Biochemist: The target is the catalytic subunit of molybdopterin synthase from Leptospiraceae.

Its sequence is: MDHITENKIEITDIIPSLPSMGGYVLFAGIVRNLNEGKMVTHLEYEAYSEMANQMIHSIIMDSKNKWELQYANCIHRLGSLDVGEIAVIVSTGSVHREEAYLANRYIIDRVKHEVPIWKKEYFTDGSSEWSKGCVHDTNHE

The starting minibinder, 76 residues long, is: MIKKETLKEVLEFVDNRDENIGKEFIIDDFKFKLIHNGDTPRLLVLKKGKPKFVLDVEDEEFEEILEEKLEKVEKE

Where does it sit?

Structural biologist: Against target Tyr48, Met51, the stretch from Lys112 to Trp118, and Ser131 and Lys132. The binder's strands cover hydrophobic side chains, while its polar groups hydrogen-bond to exposed target backbone. None of these binders has been made or assayed; structures and binding effects alike are predictions. Each variant is built on and compared with the reference, the best design so far.

Biochemist: What do the binder changes Asn16Lys, Ile21Ala, Gly22Ile and Thr40Gln do?

Structural biologist: Asn16 has no steady partner; Ile21 grazes target Trp130 and Ser131, Gly22 grazes Trp130, and Thr40 His113. Predicted affinity is lower. No reliable pose emerges, and such faint contacts don't explain why.

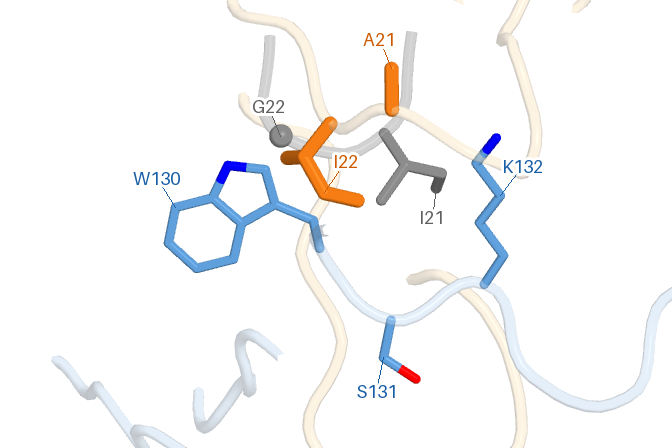
Gly22Ile and Ile21Ala, with old side chains gray, new ones orange, and target Trp130, Ser131 and Lys132 blue. Here and below, any dashes link polar atoms that lie close in one sampled model; the text goes by what most predictions agree on, which may be fewer bonds.

Biochemist: And Gly22Val, Asp39Phe, Leu44Val and Phe53Met?

Structural biologist: Asp39 touches target Lys112, while Leu44 covers Tyr48, Pro116 and Trp118. Predicted affinity is about the same, so the reference stays. The pose shifts: Val22 meets target Trp130 and Phe39 adds His113, but Val44 keeps only Tyr48. Gains and losses may cancel.

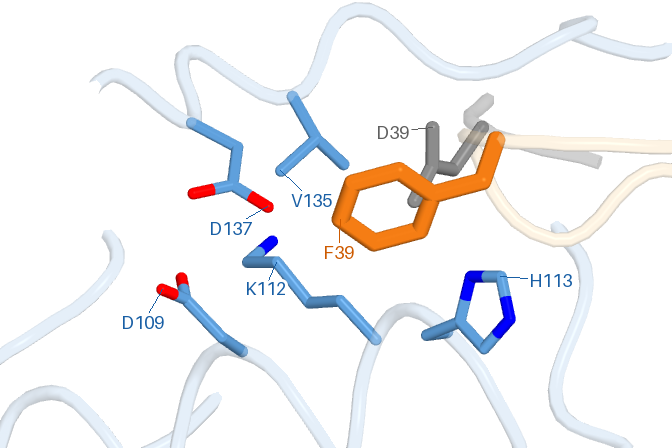
Asp39Phe with target Asp109, Lys112 and His113.

Biochemist: What about Gly38Ser, Arg42Glu, Leu44Glu and Pro51Ile?

Structural biologist: Gly38 hydrogen-bonds to target Ser131, and Arg42 to the backbone of Lys112, Val115 and Ile117; Leu44 and Pro51 share target Tyr48. This variant has lower predicted affinity and an uncertain position. Glutamate probably suits neither backbone carbonyls nor a hydrophobic patch.

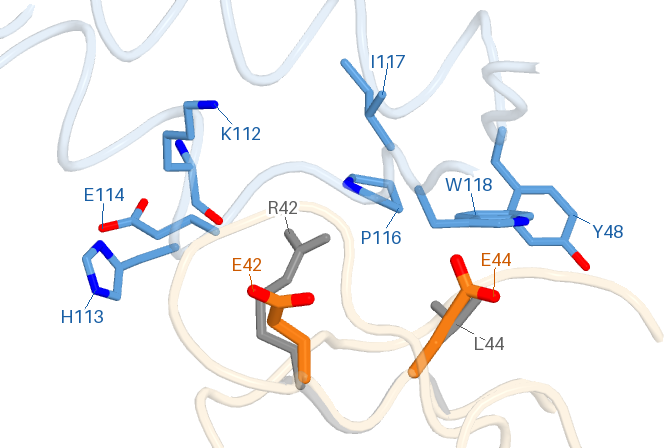
Arg42Glu and Leu44Glu with target Tyr48, Lys112, Pro116 and Trp118.

Biochemist: How do Asn20Asp, Phe25Leu, Asp39Tyr and Arg42Gln fare?

Structural biologist: Asn20 and Phe25 lack steady target contacts; Asp39 and Arg42 both engage target Lys112. Predicted affinity is much higher, and this becomes the reference. Tyr39 rests on target His113, while Gln42 hydrogen-bonds to the Glu114 backbone and lies against Pro116. Binder Leu44 and Val54 also gain target Met51 and Met55, respectively. The shorter, neutral glutamine may let the sheet settle closer, though no single change can take the credit.

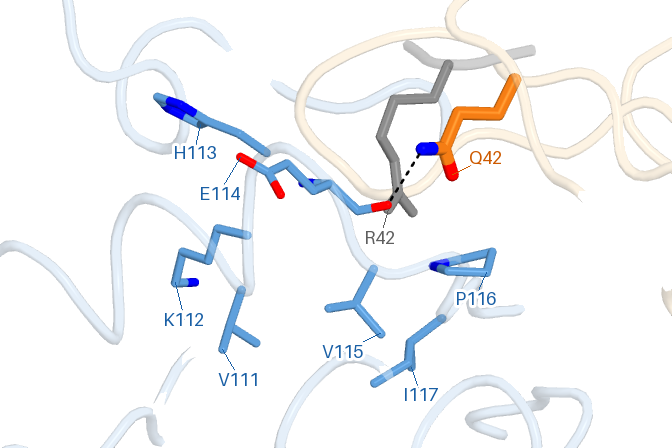
Arg42Gln with the target stretch from Val111 to Ile117.

Biochemist: From there, what of Asp18Val, Ile35Met, Asn37Ile and Leu44Val?

Structural biologist: Asp18's backbone bonds to target Lys132, Ile35 covers Pro116 and Trp118, and Asn37 bonds to the Lys112 and His113 backbone. Predicted affinity comes out much lower, without a dependable pose. Isoleucine's side chain cannot replace asparagine's hydrogen bonds, which may contribute.

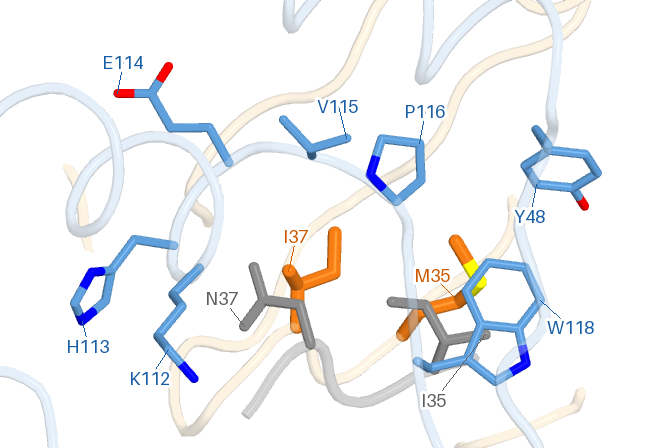
Asn37Ile and Ile35Met with target Lys112, His113, Pro116 and Trp118.

Biochemist: And Ile21Ala, Lys33Ile, Tyr39His and Leu46Tyr?

Structural biologist: The old residues touch target Lys132, Trp118, His113 and Tyr48, respectively. Predicted affinity is far lower. The binder cannot be placed reliably, perhaps because several supports are disturbed together.

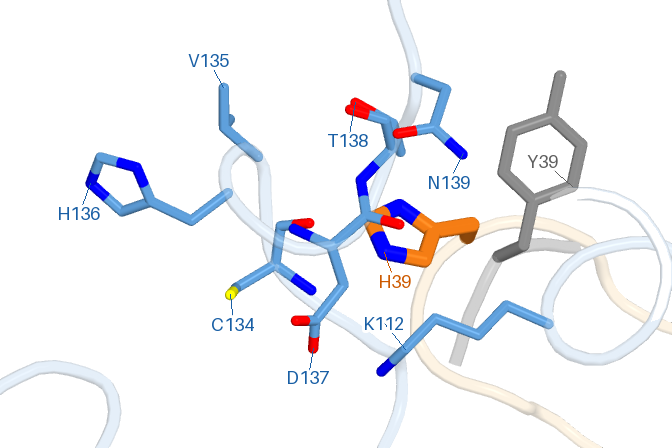
Tyr39His with target Lys112 and Cys134 through Asn139.

Biochemist: What happens with Asp18Tyr, Asn37Glu, Tyr39Arg and Phe53Val?

Structural biologist: Asn37 and Tyr39 meet at target His113, while Phe53 only brushes Met51. The result is much lower predicted affinity, with no clear pose. Glutamate lacks asparagine's hydrogen-bond donor, one plausible cause.

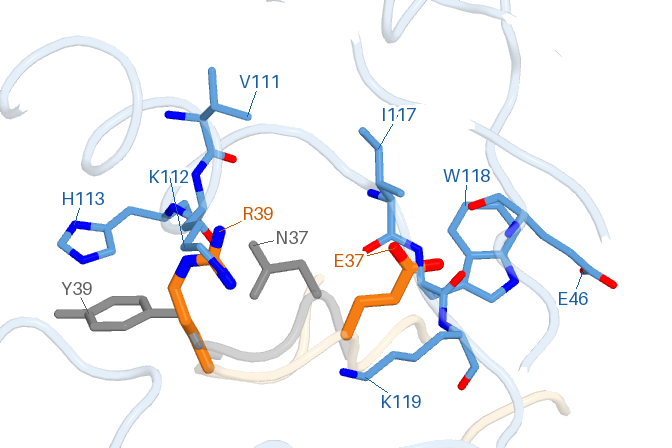
Tyr39Arg and Asn37Glu with target Lys112, His113 and Ile117.

Biochemist: How about Asp18Asn, Ile35Met, Leu44Phe and Phe53Tyr?

Structural biologist: Ile35 and Leu44 share target Pro116 and Trp118. Predicted affinity is far lower. Met35 trades target Pro116 for Trp130, Phe44 loses Met51, and binder Val54 leaves Met55. The longer or bulkier side chains may prop the sheet away from the target methionines.

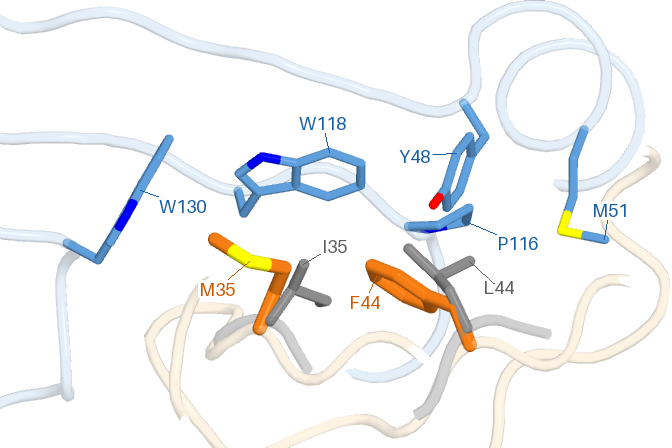
Leu44Phe and Ile35Met with target Met51, Pro116, Trp118 and Trp130.

Biochemist: And Ile35Val, His36Ala, Tyr39Gly and Gln42Arg?

Structural biologist: His36 and Gln42 bond to the target backbone at Lys132 and Glu114, and Tyr39 leans on His113. These changes leave predicted affinity much lower. Gly39 and Arg42 find backbone partners in target Cys134 and His113, but the earlier bonds disappear, as do those of binder Asn37. The replacement network seems a poor exchange.

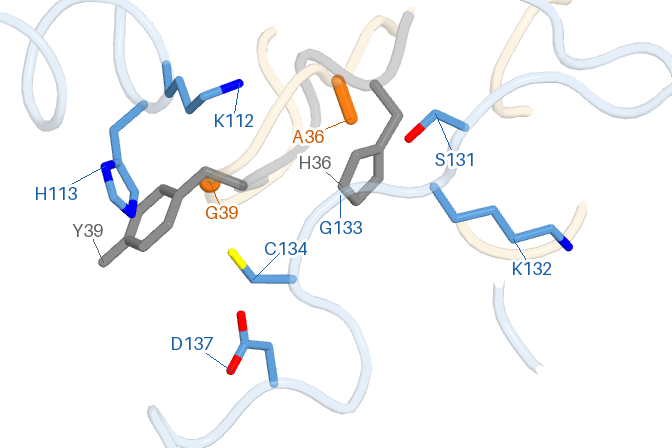
His36Ala and Tyr39Gly with target His113, Lys132 and Cys134.

Biochemist: What do Lys33Arg, Ile35Ser, Asn37Asp and Leu44Pro give?

Structural biologist: Lys33, Ile35 and Leu44 all contact target Trp118, and Asn37 holds nearby backbone. Predicted affinity is much lower, and the pose is unresolved. Proline may disrupt its strand, and aspartate's side chain cannot donate to carbonyls.

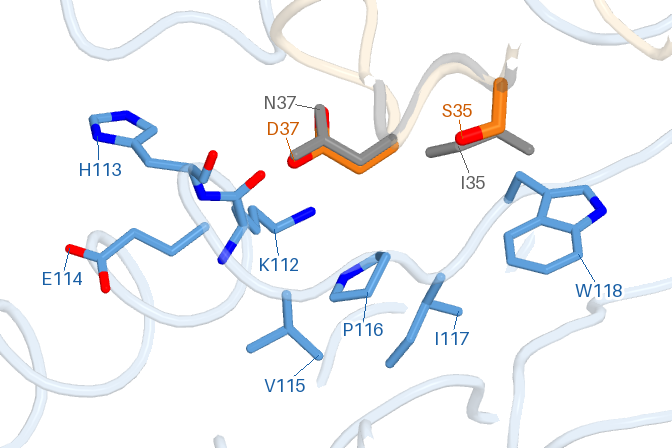
Asn37Asp and Ile35Ser with target Lys112 through Trp118.

Biochemist: What about Ile21Phe, Gly22Asn, Ile35Asn and Gly38Ser?

Structural biologist: Ile21 lies against target Lys132 and Ile35 against Pro116 and Trp118; both glycines only skim the target. Predicted affinity is essentially unchanged, and the reference stands. Phe21 loosens from target Lys132 and Asn35 loses Pro116, but Asn22 meets Trp130, while Ser38 touches Lys112 and bonds backbone to backbone with Cys134. These additions may offset the lost packing.

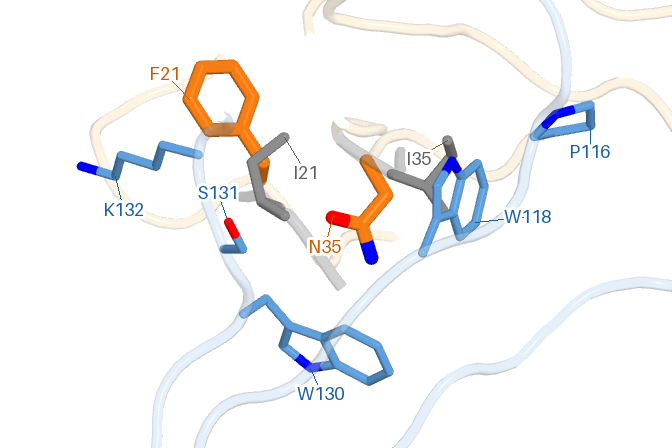
Ile35Asn and Ile21Phe with target Pro116, Trp118 and Lys132.

Biochemist: And Asp18Thr, Leu44Lys, Leu46Ile and Phe53Asp?

Structural biologist: Both leucines contact target Tyr48, with Leu44 also spanning Met51, Pro116 and Trp118. Predicted affinity is far lower, with no trustworthy placement. Burying lysine's charge in that patch is probably costly.

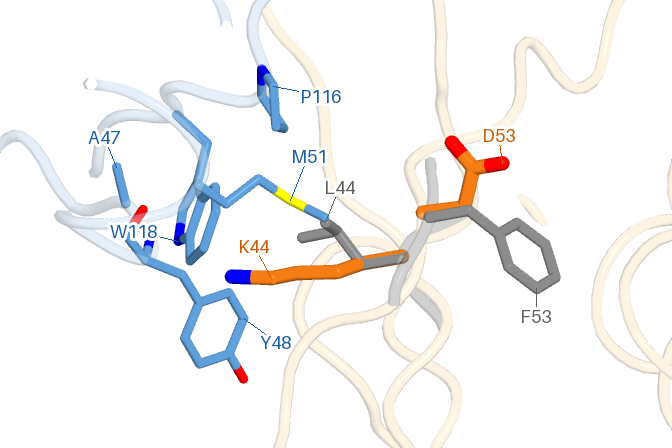
Leu44Lys and Phe53Asp with target Tyr48, Met51, Pro116 and Trp118.

Biochemist: How do Gly22Ile, Thr40Leu, Gln42Met and Asp59Ser do?

Structural biologist: Only Gln42 is firmly engaged, at target Glu114 and Pro116. Much lower predicted affinity follows, and the pose is uncertain. Methionine has roughly glutamine's reach but no amide, so a lost backbone bond may contribute.

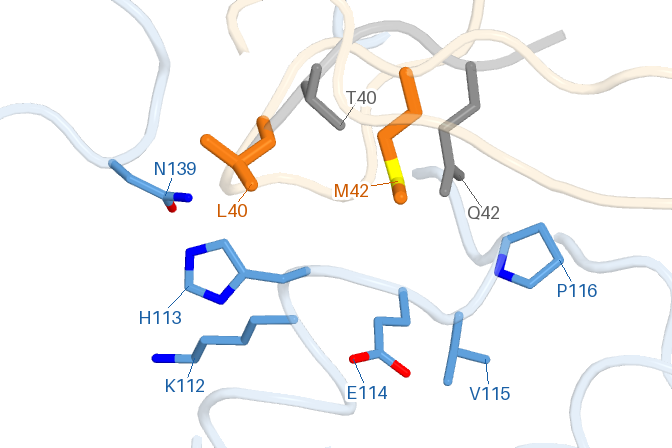
Gln42Met and Thr40Leu with target His113, Glu114 and Pro116.

Biochemist: What of Ile21Val, Tyr39His, Phe53Asp and Val54Glu?

Structural biologist: Val54 sits on target Met55 and Pro116, and Phe53 grazes Met51. Predicted affinity is much lower, with no convincing pose. Adjacent acids likely suit this nonpolar surface poorly, though losing Tyr39 could also matter.

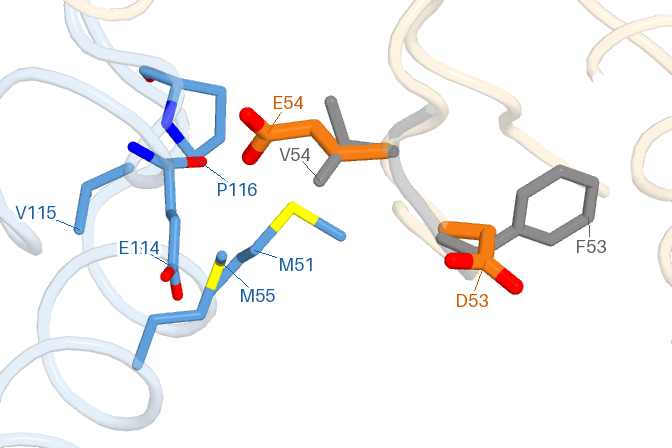
Val54Glu and Phe53Asp with target Met51, Met55, Glu114 and Pro116.

Biochemist: And Ile21Asp, Gly22Met, His36Leu and Phe53Trp?

Structural biologist: Ile21 and His36 both touch target Lys132, the histidine also bonding to its backbone. Predicted affinity ends up far lower. Without a reliable pose, a weakened hold on that target loop is only a guess.

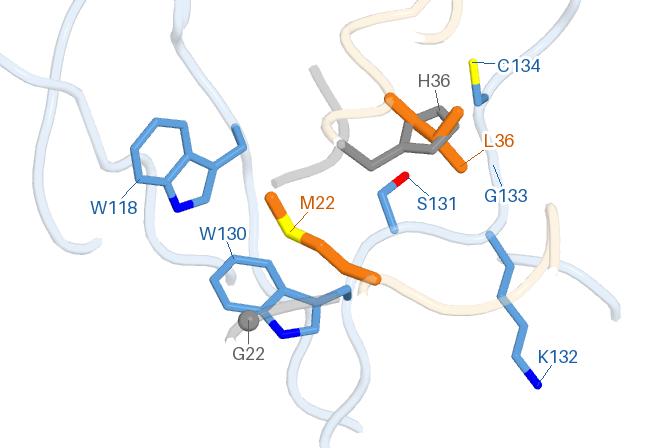
His36Leu and Gly22Met with target Trp130, Ser131 and Lys132.

Biochemist: What about Thr40Gln, Leu44Val, Pro51Ala and Leu70Ile?

Structural biologist: Thr40 skims target His113, Leu44 and Pro51 share Tyr48 and Met51, and Leu70 has no steady contact. Predicted affinity is higher, making this the reference. Gln40 hydrogen-bonds to the target His113 backbone. Val44 gives up Trp118 but retains its other partners, Ala51 keeps proline's, and binder Lys33 gains Tyr48. The added bond may help, but Thr40Gln and Leu44Val each also appear in variants with lower predicted affinity, so context seems important.

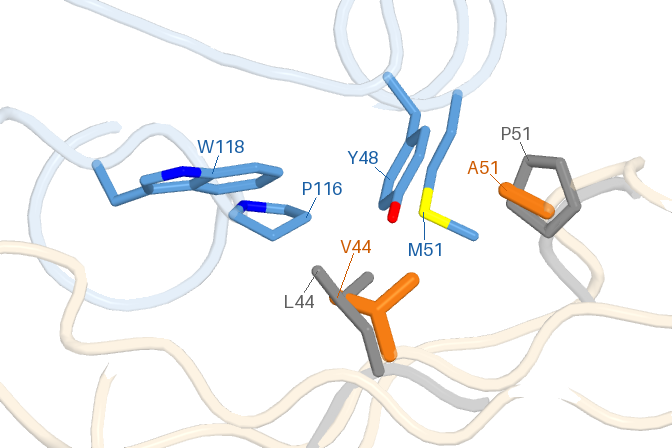
Leu44Val and Pro51Ala with target Tyr48, Met51, Pro116 and Trp118.

Biochemist: And Ile21Met, Gln42Trp, Val44Ile and Leu46Met?

Structural biologist: Gln42 bonds to target Glu114, Val44 and Leu46 contact Tyr48, and Ile21 touches Lys132. Predicted affinity is much lower, and no firm pose appears. Tryptophan may be too bulky for glutamine's place.

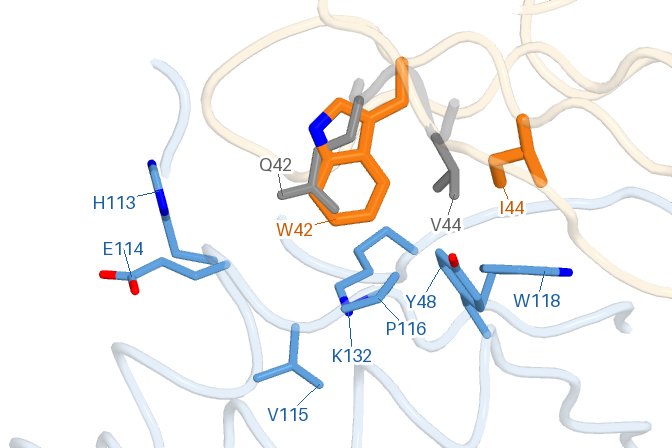
Gln42Trp and Val44Ile with target Tyr48, Glu114 and Pro116.

Biochemist: Which design is best overall?

Structural biologist: The one combining Asn20Asp, Phe25Leu, Asp39Tyr and Arg42Gln with Thr40Gln, Leu44Val, Pro51Ala and Leu70Ile. Its predicted affinity is much higher than the starting design's, and its interface is modelled with confidence.

Its sequence is: MIKKETLKEVLEFVDNRDEDIGKELIIDDFKFKLIHNGYQPQLVVLKKGKAKFVLDVEDEEFEEILEEKIEKVEKE

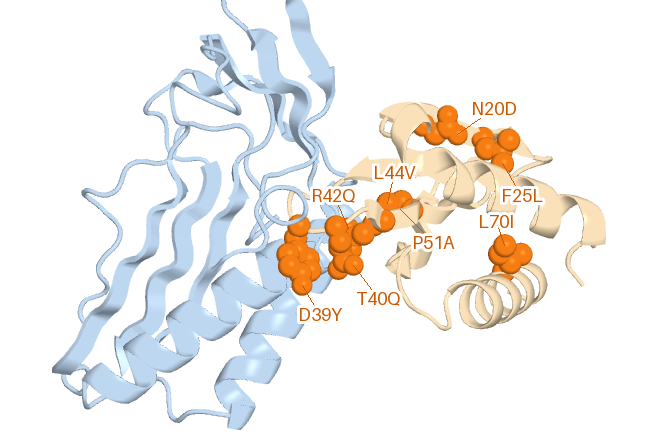
The final complex, with the target pale blue, the binder pale orange, and side chains that differ from the start as orange spheres.

Biochemist: So what does this target want from a binder?

Structural biologist: The predictions favor neutral hydrogen-bonding side chains along the target's exposed backbone: amides at binder Asn37, Gln40 and Gln42 for target Lys112 through Glu114, and binder His36 for target Lys132. Binder Tyr39 adds a ring against target His113, while binder Asp18 and Ile21 support the Lys132 contact.

They also favor modestly sized aliphatic side chains, binder Ile35, Val44, Leu46, Ala51 and Val54, over target Tyr48, Met51, Met55, Pro116 and Trp118, with binder Lys33 lying against the aromatic rings. Position 35 tolerates asparagine in one combination.

They disfavor charge at binder positions 44 and 54, proline or a large ring at 44, and replacing Asn37 or Gln42. Since every variant carries several changes, each of these preferences remains an inference.